Interviewer: What chemical problem does this site pose?

Designer: The target, a DUF6968 family protein from Burkholderiales, presents an arginine-rich surface interspersed with aromatic and aliphatic side chains. A binder has to accommodate positive charge, nonpolar patches and exposed strand backbone together. Every structure and outcome here is computed by a predictive model, with no binding measured.

Interviewer: The target sequence is: MPRTALRRIIAKRTYDLAAESGTGSRPVTLAISEPQREPGSGSYRCFYRIAGLQYPVLRYAAGADAVQALLLATVNAASLLYTSDEWKQGRLTQHGSRNLDLPAISRVFGEAVPDKTLELVV

The starting antibody Fv is: VH: EVQLVESGGGLVQPGGSLRLSCAASGFTLRNYTIHWVRQAPGKGLEWVASINARSGSTSYADSVKGRFTISADTSKNTAYLQMNSLRAEDTAVYYCARDDHNGEDDDYIYLGGLHYWGQGTLVTVSS VL: DIQMTQSPSSLSASVGDRVTITCRASQSIEFALAWYQQKPGKAPKLLIYSADELYSGVPSRFSGSRSGTDFTLTISSLQPEDFATYYCQQYDSSPYTFGQGTKVEIK

The predicted pose of the binder on its target:
């Protein structure tokens, strides 16, 4: 079995998604994998998965090292969750709160810190 | 070492039924998703159905919904495609294939792709 | 359903040529795209997964790329064993549709 197609999950979290009918809920899961150095280039990729939304996500963030790739993956996952239709509709929560306990870009809730991290291309 | 062997193809009349088997060896079926992909003579590949062998969760192409049923028997390490109400356009070589994506794996993210394929079994639907 | 529009449907090329095959997805599939090679009478063989990840044992002359919903398979210097039909497949959401295929023939 080639191992290049597998990425070990190093962090997981589950959120609650209320049904549109108003009855019951189902899980939305965020999984973040171990950043891995790509052969030949020296850059790192950190894959993450969001399952349970209408539009499921499998993406990666790239970084100059494992820390940068992990941080960008986490910020990107937060952005996707906070901009999802499910969250905007108030259906996506953690223990009943719309605060998903992730690093949030302040622009989502108002302006406090510039949303320029990706523009720095660090 | 990993092998998938299809069987059960043959000649059948329109409206008839046929069951294909996909015998797996070299791996534990329960840990994977199995796909059926078909190819009509001289034509391209068409995805038909898939099953998560652990959960039993299934999906189907619109062209076969209501007529085909994919299933898995983990005790026999074998997946099946029950094909009912067969039509001439179902004539094809049917492949089973394994991806490395199991949506219920708590330890790994699989990046996808159909890594292993059987040799195919021919189904001919003709009067 | 997500349609995969593959082009060209066929091409003629000589050994040593650079060959480019494209697929366009009808909606976002992010990186959930695979490329397969198929020779007559054989099952398909995986070349590229996750849009740009080279499958183990596949020669480095093969590469994949993504720009939005446009995906490209490139063979940098075509070899005699590369004359085959190539397919893309999206696996972002069911049904997991294939492109129509591209036949690469000897010029």
């Amino acid at each position: 079995m080639p191992r290049t197609a597998l990425r070990r999950i190093i962090a997981k979290r589950t959120y609650d998604l209320a049904a549109e009918s108003g009855t019951g809920s189902r899980p939305v899961t965020l999984a973040i994998s171990e950043p891995q150095r790509e052969p030949g280039s020296g850059s790192y990729r950190c894959f993450y998965r969001i399952a349970g939304l209408q539009y499921p996500v499998l993406r990666y963030a790239a970084g100059a090292d494992a820390v940068q790739a992990l941080l960008l993956a986490t910020v990107n996952a937060a952005s996707l969750l906070y901009t999802s239709d499910e969250w905007k509709q108030g259906r996506l929560t953690q223990h009943g709160s719309r605060n998903l306990d992730l690093p949030a870009i302040s622009r989502v809730f108002g302006e406090a810190v510039p949303d320029k991290t990706l523009e720095l291309v660090v | 070492e990993v092998q998938l062997v299809e069987s059960g193809g043959g000649l059948v009349q329109p409206g008839g039924s046929l069951r294909l088997s996909c015998a797996a060896s070299g791996f534990t079926l329960r840990n994977y998703t199995i796909h059926w992909v078909r190819q009509a003579p001289g034509k391209g590949l068409e995805w038909v159905a898939s099953i998560n062998a652990r959960s039993g969760s299934t999906s189907y192409a619109d062209s076969v919904k209501g007529r085909f049923t994919i299933s898995a028997d983990t005790s026999k390490n074998t997946a099946y495609l029950q094909m009912n109400s067969l039509r001439a356009e179902d004539t094809a070589v049917y492949y089973c294939a394994r991806d490395d994506h199991n949506g219920e794996d708590d330890d790994y993210i699989y990046l996808g792709g159909l890594h292993y394929w059987g040799q195919g079994t021919l189904v001919t639907v003709s009067s | 359903d997500i349609q995969m529009t593959q082009s060209p449907s066929s091409l003629s090329a000589s050994v040593g040529d650079r060959v480019t095959i494209t697929c366009r997805a009808s909606q976002s599939i992010e990186f959930a795209l695979a490329w397969y090679q198929q020779k007559p009478g054989k099952a398909p063989k995986l070349l590229i997964y996750s849009a740009d990840e080279l499958y183990s044992g596949v020669p480095s002359r093969f590469s994949g790329s993504r720009s939005g919903t446009d995906f490209t398979l490139t063979i940098s210097s075509l070899q005699p064993e590369d004359f085959a039909t190539y397919y893309c497949q999206q696996y972002d959401s069911s049904p997991y549709t294939f492109g129509q295929g591209t036949k690469v023939e000897i010029k």

How does it sit?

Designer: Numbering runs sequentially along each chain; H: and L: mark the antibody's heavy and light chains, and unprefixed residues are the target's. In CDR-H3, H:D107, H:I109 and H:L111 form backbone hydrogen bonds with I9, R7 and A5, like a paired strand. L:Y49 holds T4 and A5, L:F31 rests against Y60, and L:D52 and L:E53 form salt bridges with R45. This is our first baseline, the running best against which each variant is compared.

Interviewer: What does H:D106E do?

Designer: It ranks lower. The CDR-H3 aspartate only grazes I9 and K12, yet with glutamate the model finds no reliable binding arrangement. The charge is unchanged and the side chain just one carbon longer, so these contacts offer little explanation.

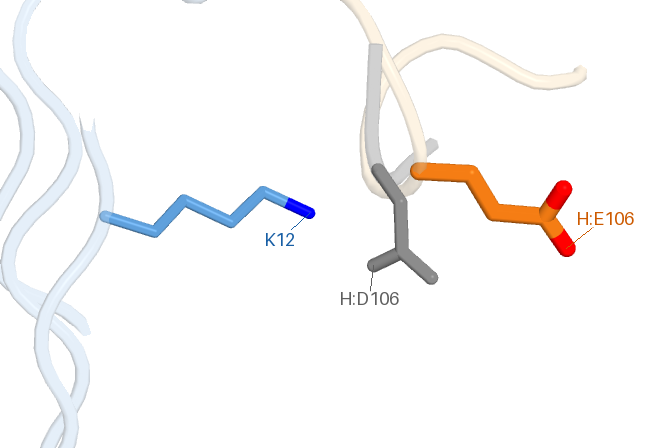
H:D106E near K12, with the old side chain gray, the new one orange and target residues blue. Dashes in these pictures mark polar contacts in a single prediction; the text goes by what most predictions agree on, which may be fewer bonds.

Interviewer: And H:L111D + L:E30A + L:F31L + L:Y55Q?

Designer: Predicted affinity decreases, and the pose becomes uncertain. H:L111 lies against A5, R7 and F47, a largely nonpolar setting that may suit aspartate poorly. But the Y60 contact at L:F31 is edited too, along with faint contacts from L:E30 to R59 and L:Y55 to P2, so blame cannot be assigned.

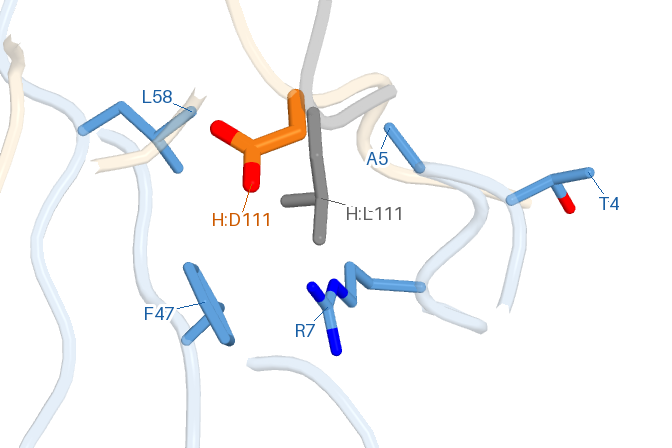
H:L111D with T4, A5, R7, F47 and L58.

Interviewer: How about H:Y108G + L:F31Y?

Designer: This variant scores below the baseline. H:Y108 spreads across L6, R7 and R8; glycine removes that surface and could loosen the paired strand. L:F31Y adds a hydroxyl beside Y60. Without a dependable pose, either could matter.

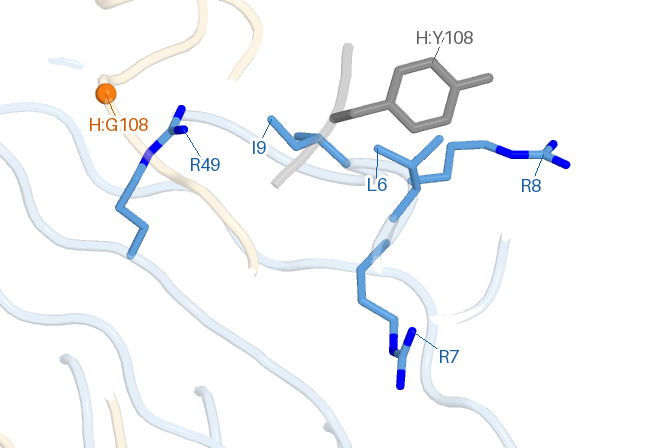
H:Y108G overlaid on the baseline pose, with L6, R7, R8, I9 and R49.

Interviewer: What happens with H:D100E + H:I109V?

Designer: The modelled interaction gets weaker, with no settled arrangement. H:I109 nestles among I9, A31, Y48 and R49, and valine, one carbon smaller, may underfill that space. The accompanying edit lengthens a CDR-H3 acid that just brushes A5.

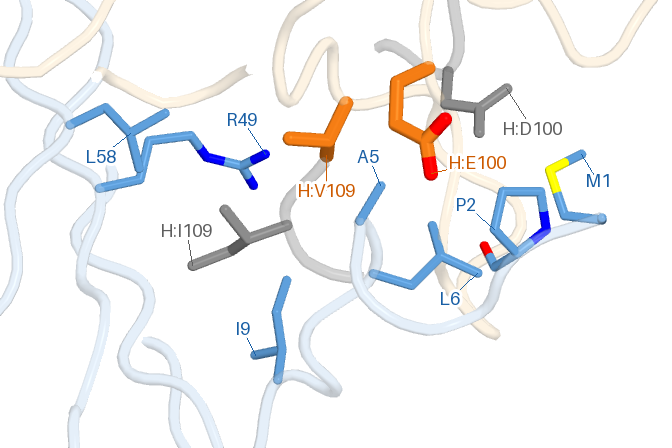
H:I109V and H:D100E overlaid on the baseline pose, with A5, L6, I9 and R49.

Interviewer: And H:D107T + H:Y116F?

Designer: The pair is expected to hurt, and the model cannot place it reliably. H:D107 bonds to I9 through backbone, which threonine also has, and H:Y116 makes no lasting target contact. Loop shape or lost negative charge might matter, but the contacts don't say.

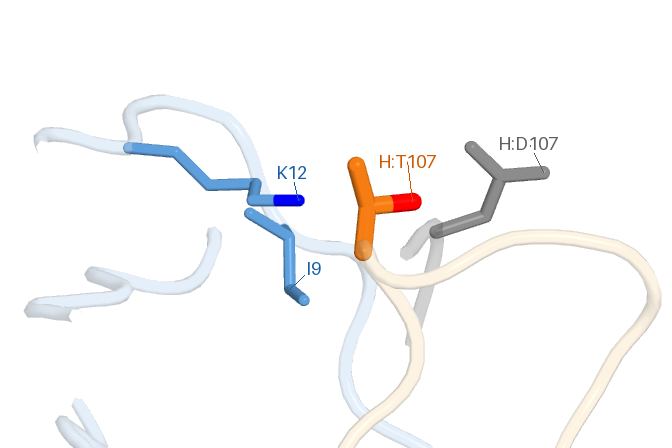
H:D107T overlaid on the baseline pose, with I9 and K12.

Interviewer: Where does H:R98L + H:D100V + H:I109V + H:Y116P land?

Designer: It ranks lower, with its placement unresolved. Valine again trims the isoleucine's packing surface, and H:D100 loses its charge near A5. H:R98 and H:Y116 flank CDR-H3 without steadily touching the target, so replacing them, especially with proline, could distort the loop from its base.

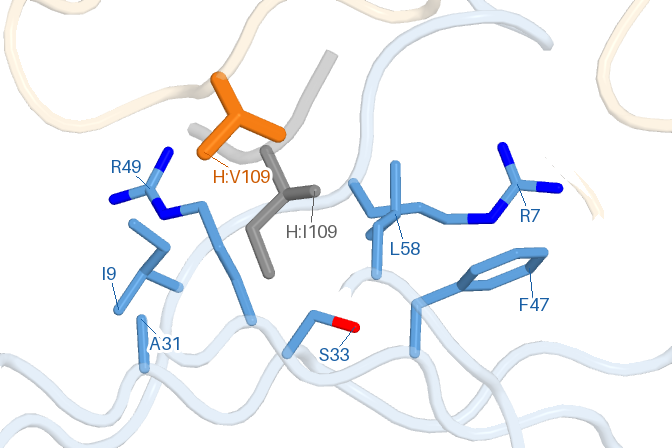
H:I109V overlaid on the baseline pose, with R7, I9, A31 and R49.

Interviewer: What about H:G103E + H:Y108W + L:E30M + L:Y49V?

Designer: Predicted affinity falls, and no clear pose emerges. Valine probably cannot reproduce the hydrogen bonds from L:Y49, a framework residue, to the T4 and A5 backbone. Tryptophan also adds bulk against L6, R7 and R8, while methionine removes an acid near R59. H:G103 has no stable contact to lose.

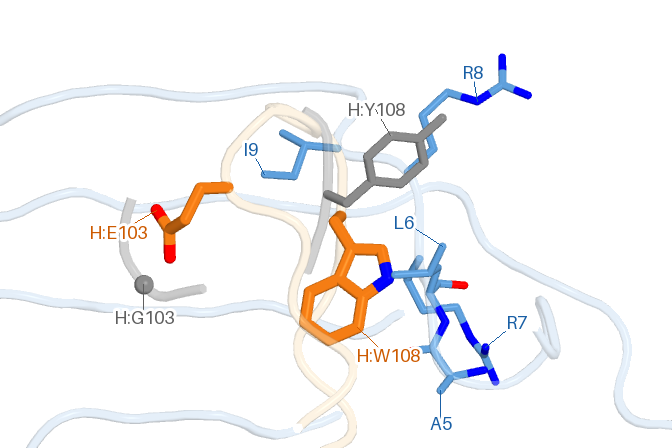
H:Y108W and H:G103E overlaid on the baseline pose, with L6, R7, R8 and I9.

Interviewer: And H:E104D + L:D92Y?

Designer: That ranks far higher and becomes the baseline. H:104 makes no persistent contact with either acid. In CDR-L3, L:D92 has none either, whereas tyrosine lightly meets P56. Aromatic rings pair well with proline, but so faint a contact hardly explains the gain, and neither edit is tested alone.

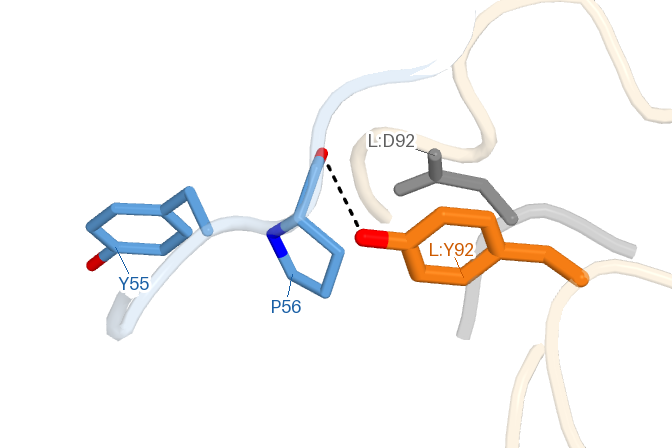
L:D92Y with Y55 and P56.

Interviewer: How does L:F31Y + L:S56H compare?

Designer: The modelled interaction gets much weaker. Tyrosine still packs against Y60, while in CDR-L2 the serine's contact with P2 gives way to a glancing histidine contact with R3. H:D106 even gains a salt bridge with K12, so an extra ion pair guarantees nothing. The size of the drop remains unexplained.

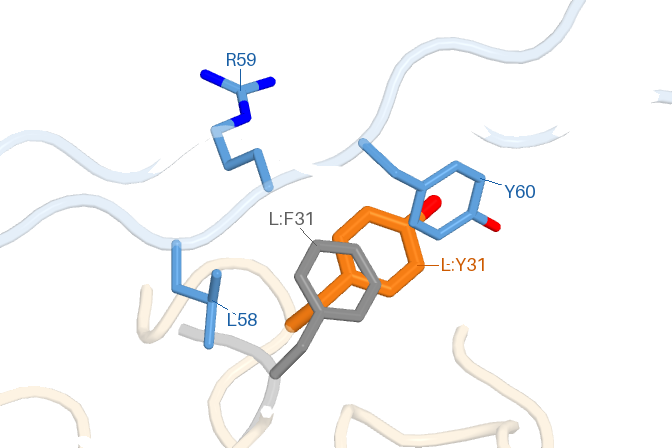
L:F31Y with L58, R59 and Y60.

Interviewer: What does L:F31L do alone?

Designer: Predicted affinity increases, and the edit joins the baseline. Phenylalanine at this CDR-L1 position packs against Y60; leucine reaches both R59 and Y60, and L:D52 now packs against Y60 too. A flexible, branched side chain seemingly fits here better than a flat ring. The same edit appears in an earlier lower-ranking combination, which shows how little a group says about each member.

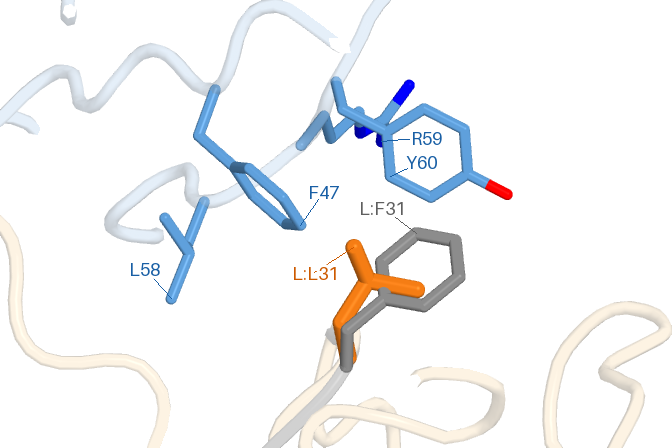
L:F31L with F47, L58, R59 and Y60.

Interviewer: And H:Y110D + L:E53I?

Designer: It scores far below the baseline and lacks a credible pose. L:E53 by now forms salt bridges with R3, R7 and R45 and lies against F47. Isoleucine cannot make those bridges, which may outweigh relieving the like-charge encounter with E38. Meanwhile, aspartate replaces the H:Y110 ring that covers L6.

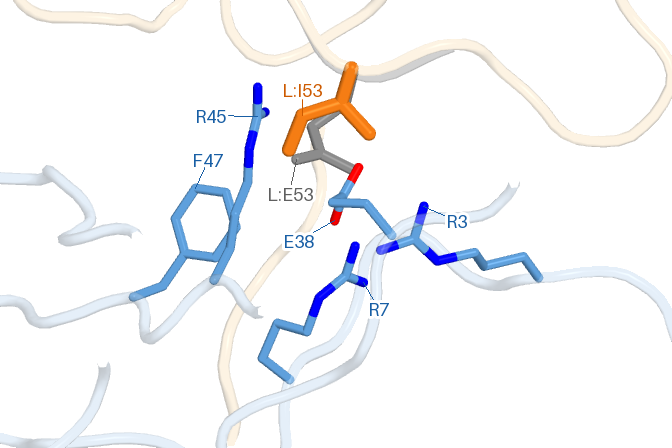
L:E53I overlaid on the baseline pose, with R3, R7, E38, R45 and F47.

Interviewer: What comes of L:L31G + L:Y49L?

Designer: These edits are expected to hurt badly, and the model settles on no arrangement. Glycine removes the side chain lying against R59 and Y60. L:Y49 packs against A5 and, in this baseline, hydrogen-bonds to R7; leucine keeps nonpolar bulk but has no hydroxyl. Either loss could contribute.

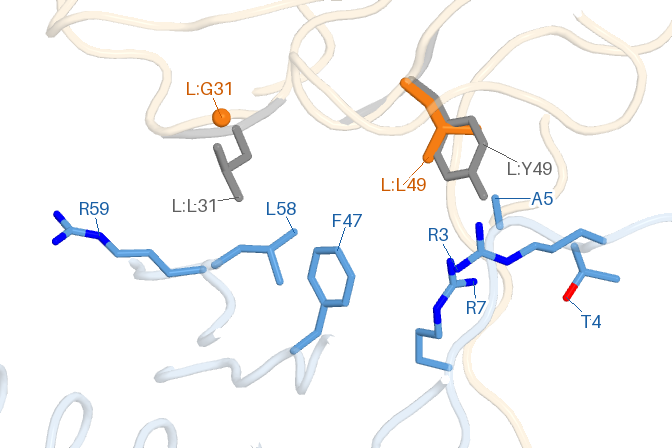
L:L31G and L:Y49L overlaid on the baseline pose, with A5, R7, F47 and R59.

Interviewer: And H:D100N + L:D52F?

Designer: Predicted affinity decreases sharply, leaving the pose in doubt. L:D52 forms a salt bridge with R45 and a hydrogen bond with Y60, neither available to a phenylalanine side chain. H:D100 only skims T4, A5 and L6, although neutralizing it could also count against so basic a surface.

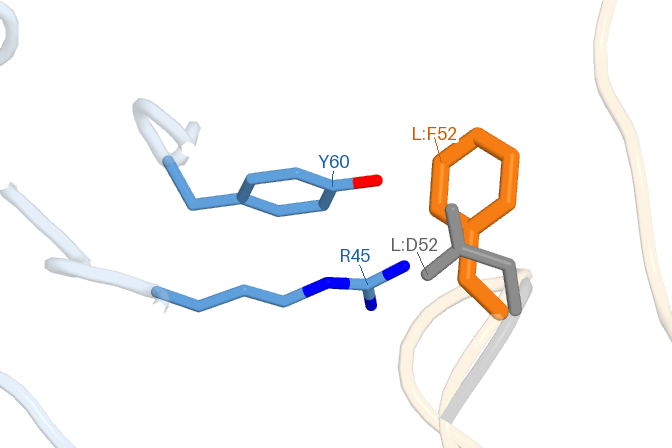
L:D52F overlaid on the baseline pose, with R45 and Y60.

Interviewer: How does H:D106K + H:I109Y + H:L111Y + L:E53W fare?

Designer: It ranks much lower, with no trustworthy placement. Tyrosines may crowd the spaces filled by H:I109, beside I9 and Y48, and H:L111, beside F47 and L58. Lysine brings positive charge where H:D106 hydrogen-bonds with K12, and tryptophan removes the acid that engages R3, R7 and R45. Their effects cannot be separated.

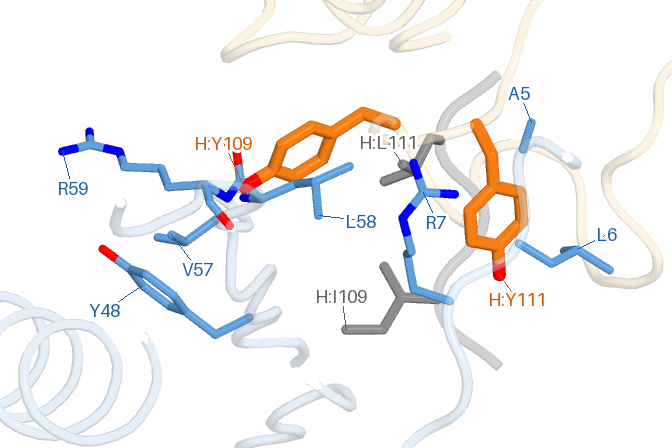
H:I109Y and H:L111Y overlaid on the baseline pose, with A5, R7, Y48 and L58.

Interviewer: What about H:G103L + L:L54G + L:Y55E + L:S94L?

Designer: The modelled interaction gets stronger, and all four carry forward. In CDR-L2, L:Y55 merely grazes R3, whereas glutamate hydrogen-bonds to T4. L:54 goes from no steady contact to brushing T4, and H:103 and L:94 stay clear before and after. H:Y108 gains packing against R7, but it and H:D105 lose hydrogen bonds with R49, and L:D52 stops packing against Y60. The new T4 bond is a plausible contributor, though nothing isolates it.

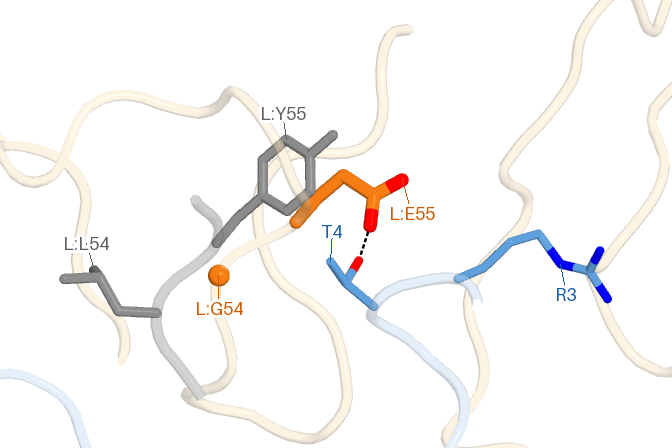
L:Y55E and L:L54G with R3 and T4.

Interviewer: And H:Y32D + H:Y108W + L:L31V + L:D52G?

Designer: That scores far below the baseline, without a convincing pose. Glycine deletes the salt bridge to R45, valine shortens the reach toward R59 and Y60, and tryptophan enlarges the ring against L6, R7 and R8. H:Y32, in CDR-H1, has only a marginal contact with R3. The damage may be shared.

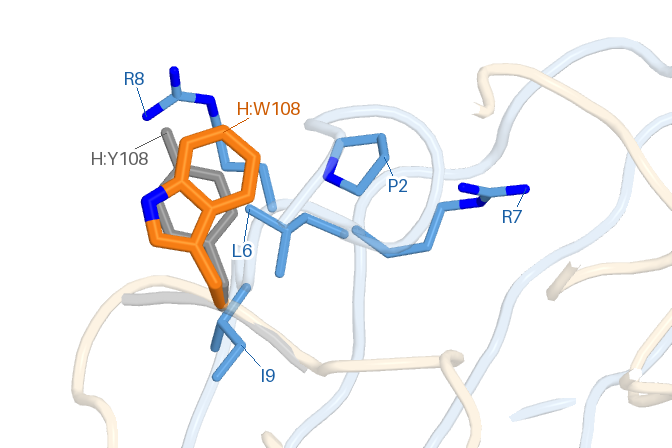
H:Y108W with L6, R7, R8 and I9.

Interviewer: What does L:Y49N do?

Designer: Predicted affinity drops steeply, and the model can no longer place the binder with confidence. The tyrosine packs against T4 and A5 and hydrogen-bonds to their backbone. Asparagine can hydrogen-bond too, but is shorter and has no ring. The position seems to need reach, packing surface and a polar tip together, which also fits the variants carrying valine and leucine there.

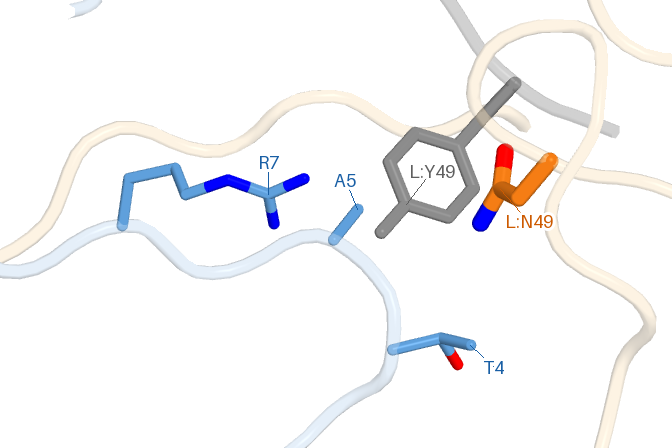
L:Y49N overlaid on the baseline pose, with T4, A5 and R7.

Interviewer: Which design ranks highest overall?

Designer: The one carrying H:G103L + H:E104D + L:F31L + L:L54G + L:Y55E + L:D92Y + L:S94L. It ranks far higher than the start, with a confidently predicted interface.

Its sequence is: VH: EVQLVESGGGLVQPGGSLRLSCAASGFTLRNYTIHWVRQAPGKGLEWVASINARSGSTSYADSVKGRFTISADTSKNTAYLQMNSLRAEDTAVYYCARDDHNLDDDDYIYLGGLHYWGQGTLVTVSS VL: DIQMTQSPSSLSASVGDRVTITCRASQSIELALAWYQQKPGKAPKLLIYSADEGESGVPSRFSGSRSGTDFTLTISSLQPEDFATYYCQQYYSLPYTFGQGTKVEIK

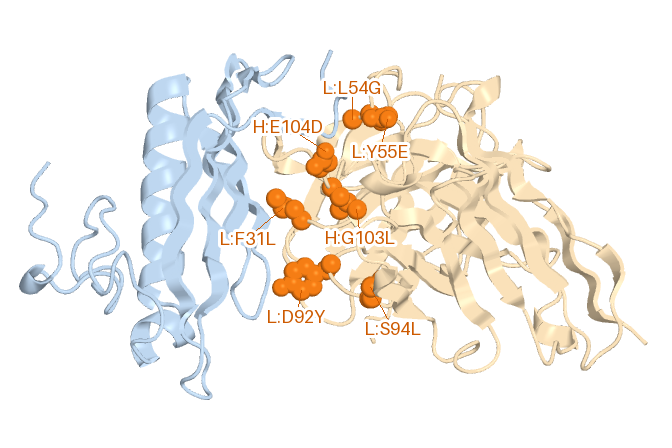
The final complex, with the target pale blue, the binder pale orange and side chains that differ from the start as orange spheres.

Interviewer: So what does this target want from a binder?

Designer: The predictions favor a CDR-H3 strand paired with the backbone of A5, R7 and I9. It carries aliphatic side chains at H:I109 and H:L111, against the surface formed by I9, A31, F47, Y48 and L58, and tyrosines at H:Y108 and H:Y110, over L6.

On the light chain, they favor tyrosine at L:49 for T4 and A5, and leucine over phenylalanine at L:31 for R59 and Y60. Acids complete the interface: L:D52 meets R45, L:E53 meets R7 and R45, L:E30 meets R59, and L:E55 hydrogen-bonds to T4.

They argue against shrinking L:Y49 or lengthening H:D106, each tested alone. More tentatively, since the evidence comes from combinations, they disfavor stripping the CDR-L2 acids and resizing or charging the packing residues of the CDR-H3 strand.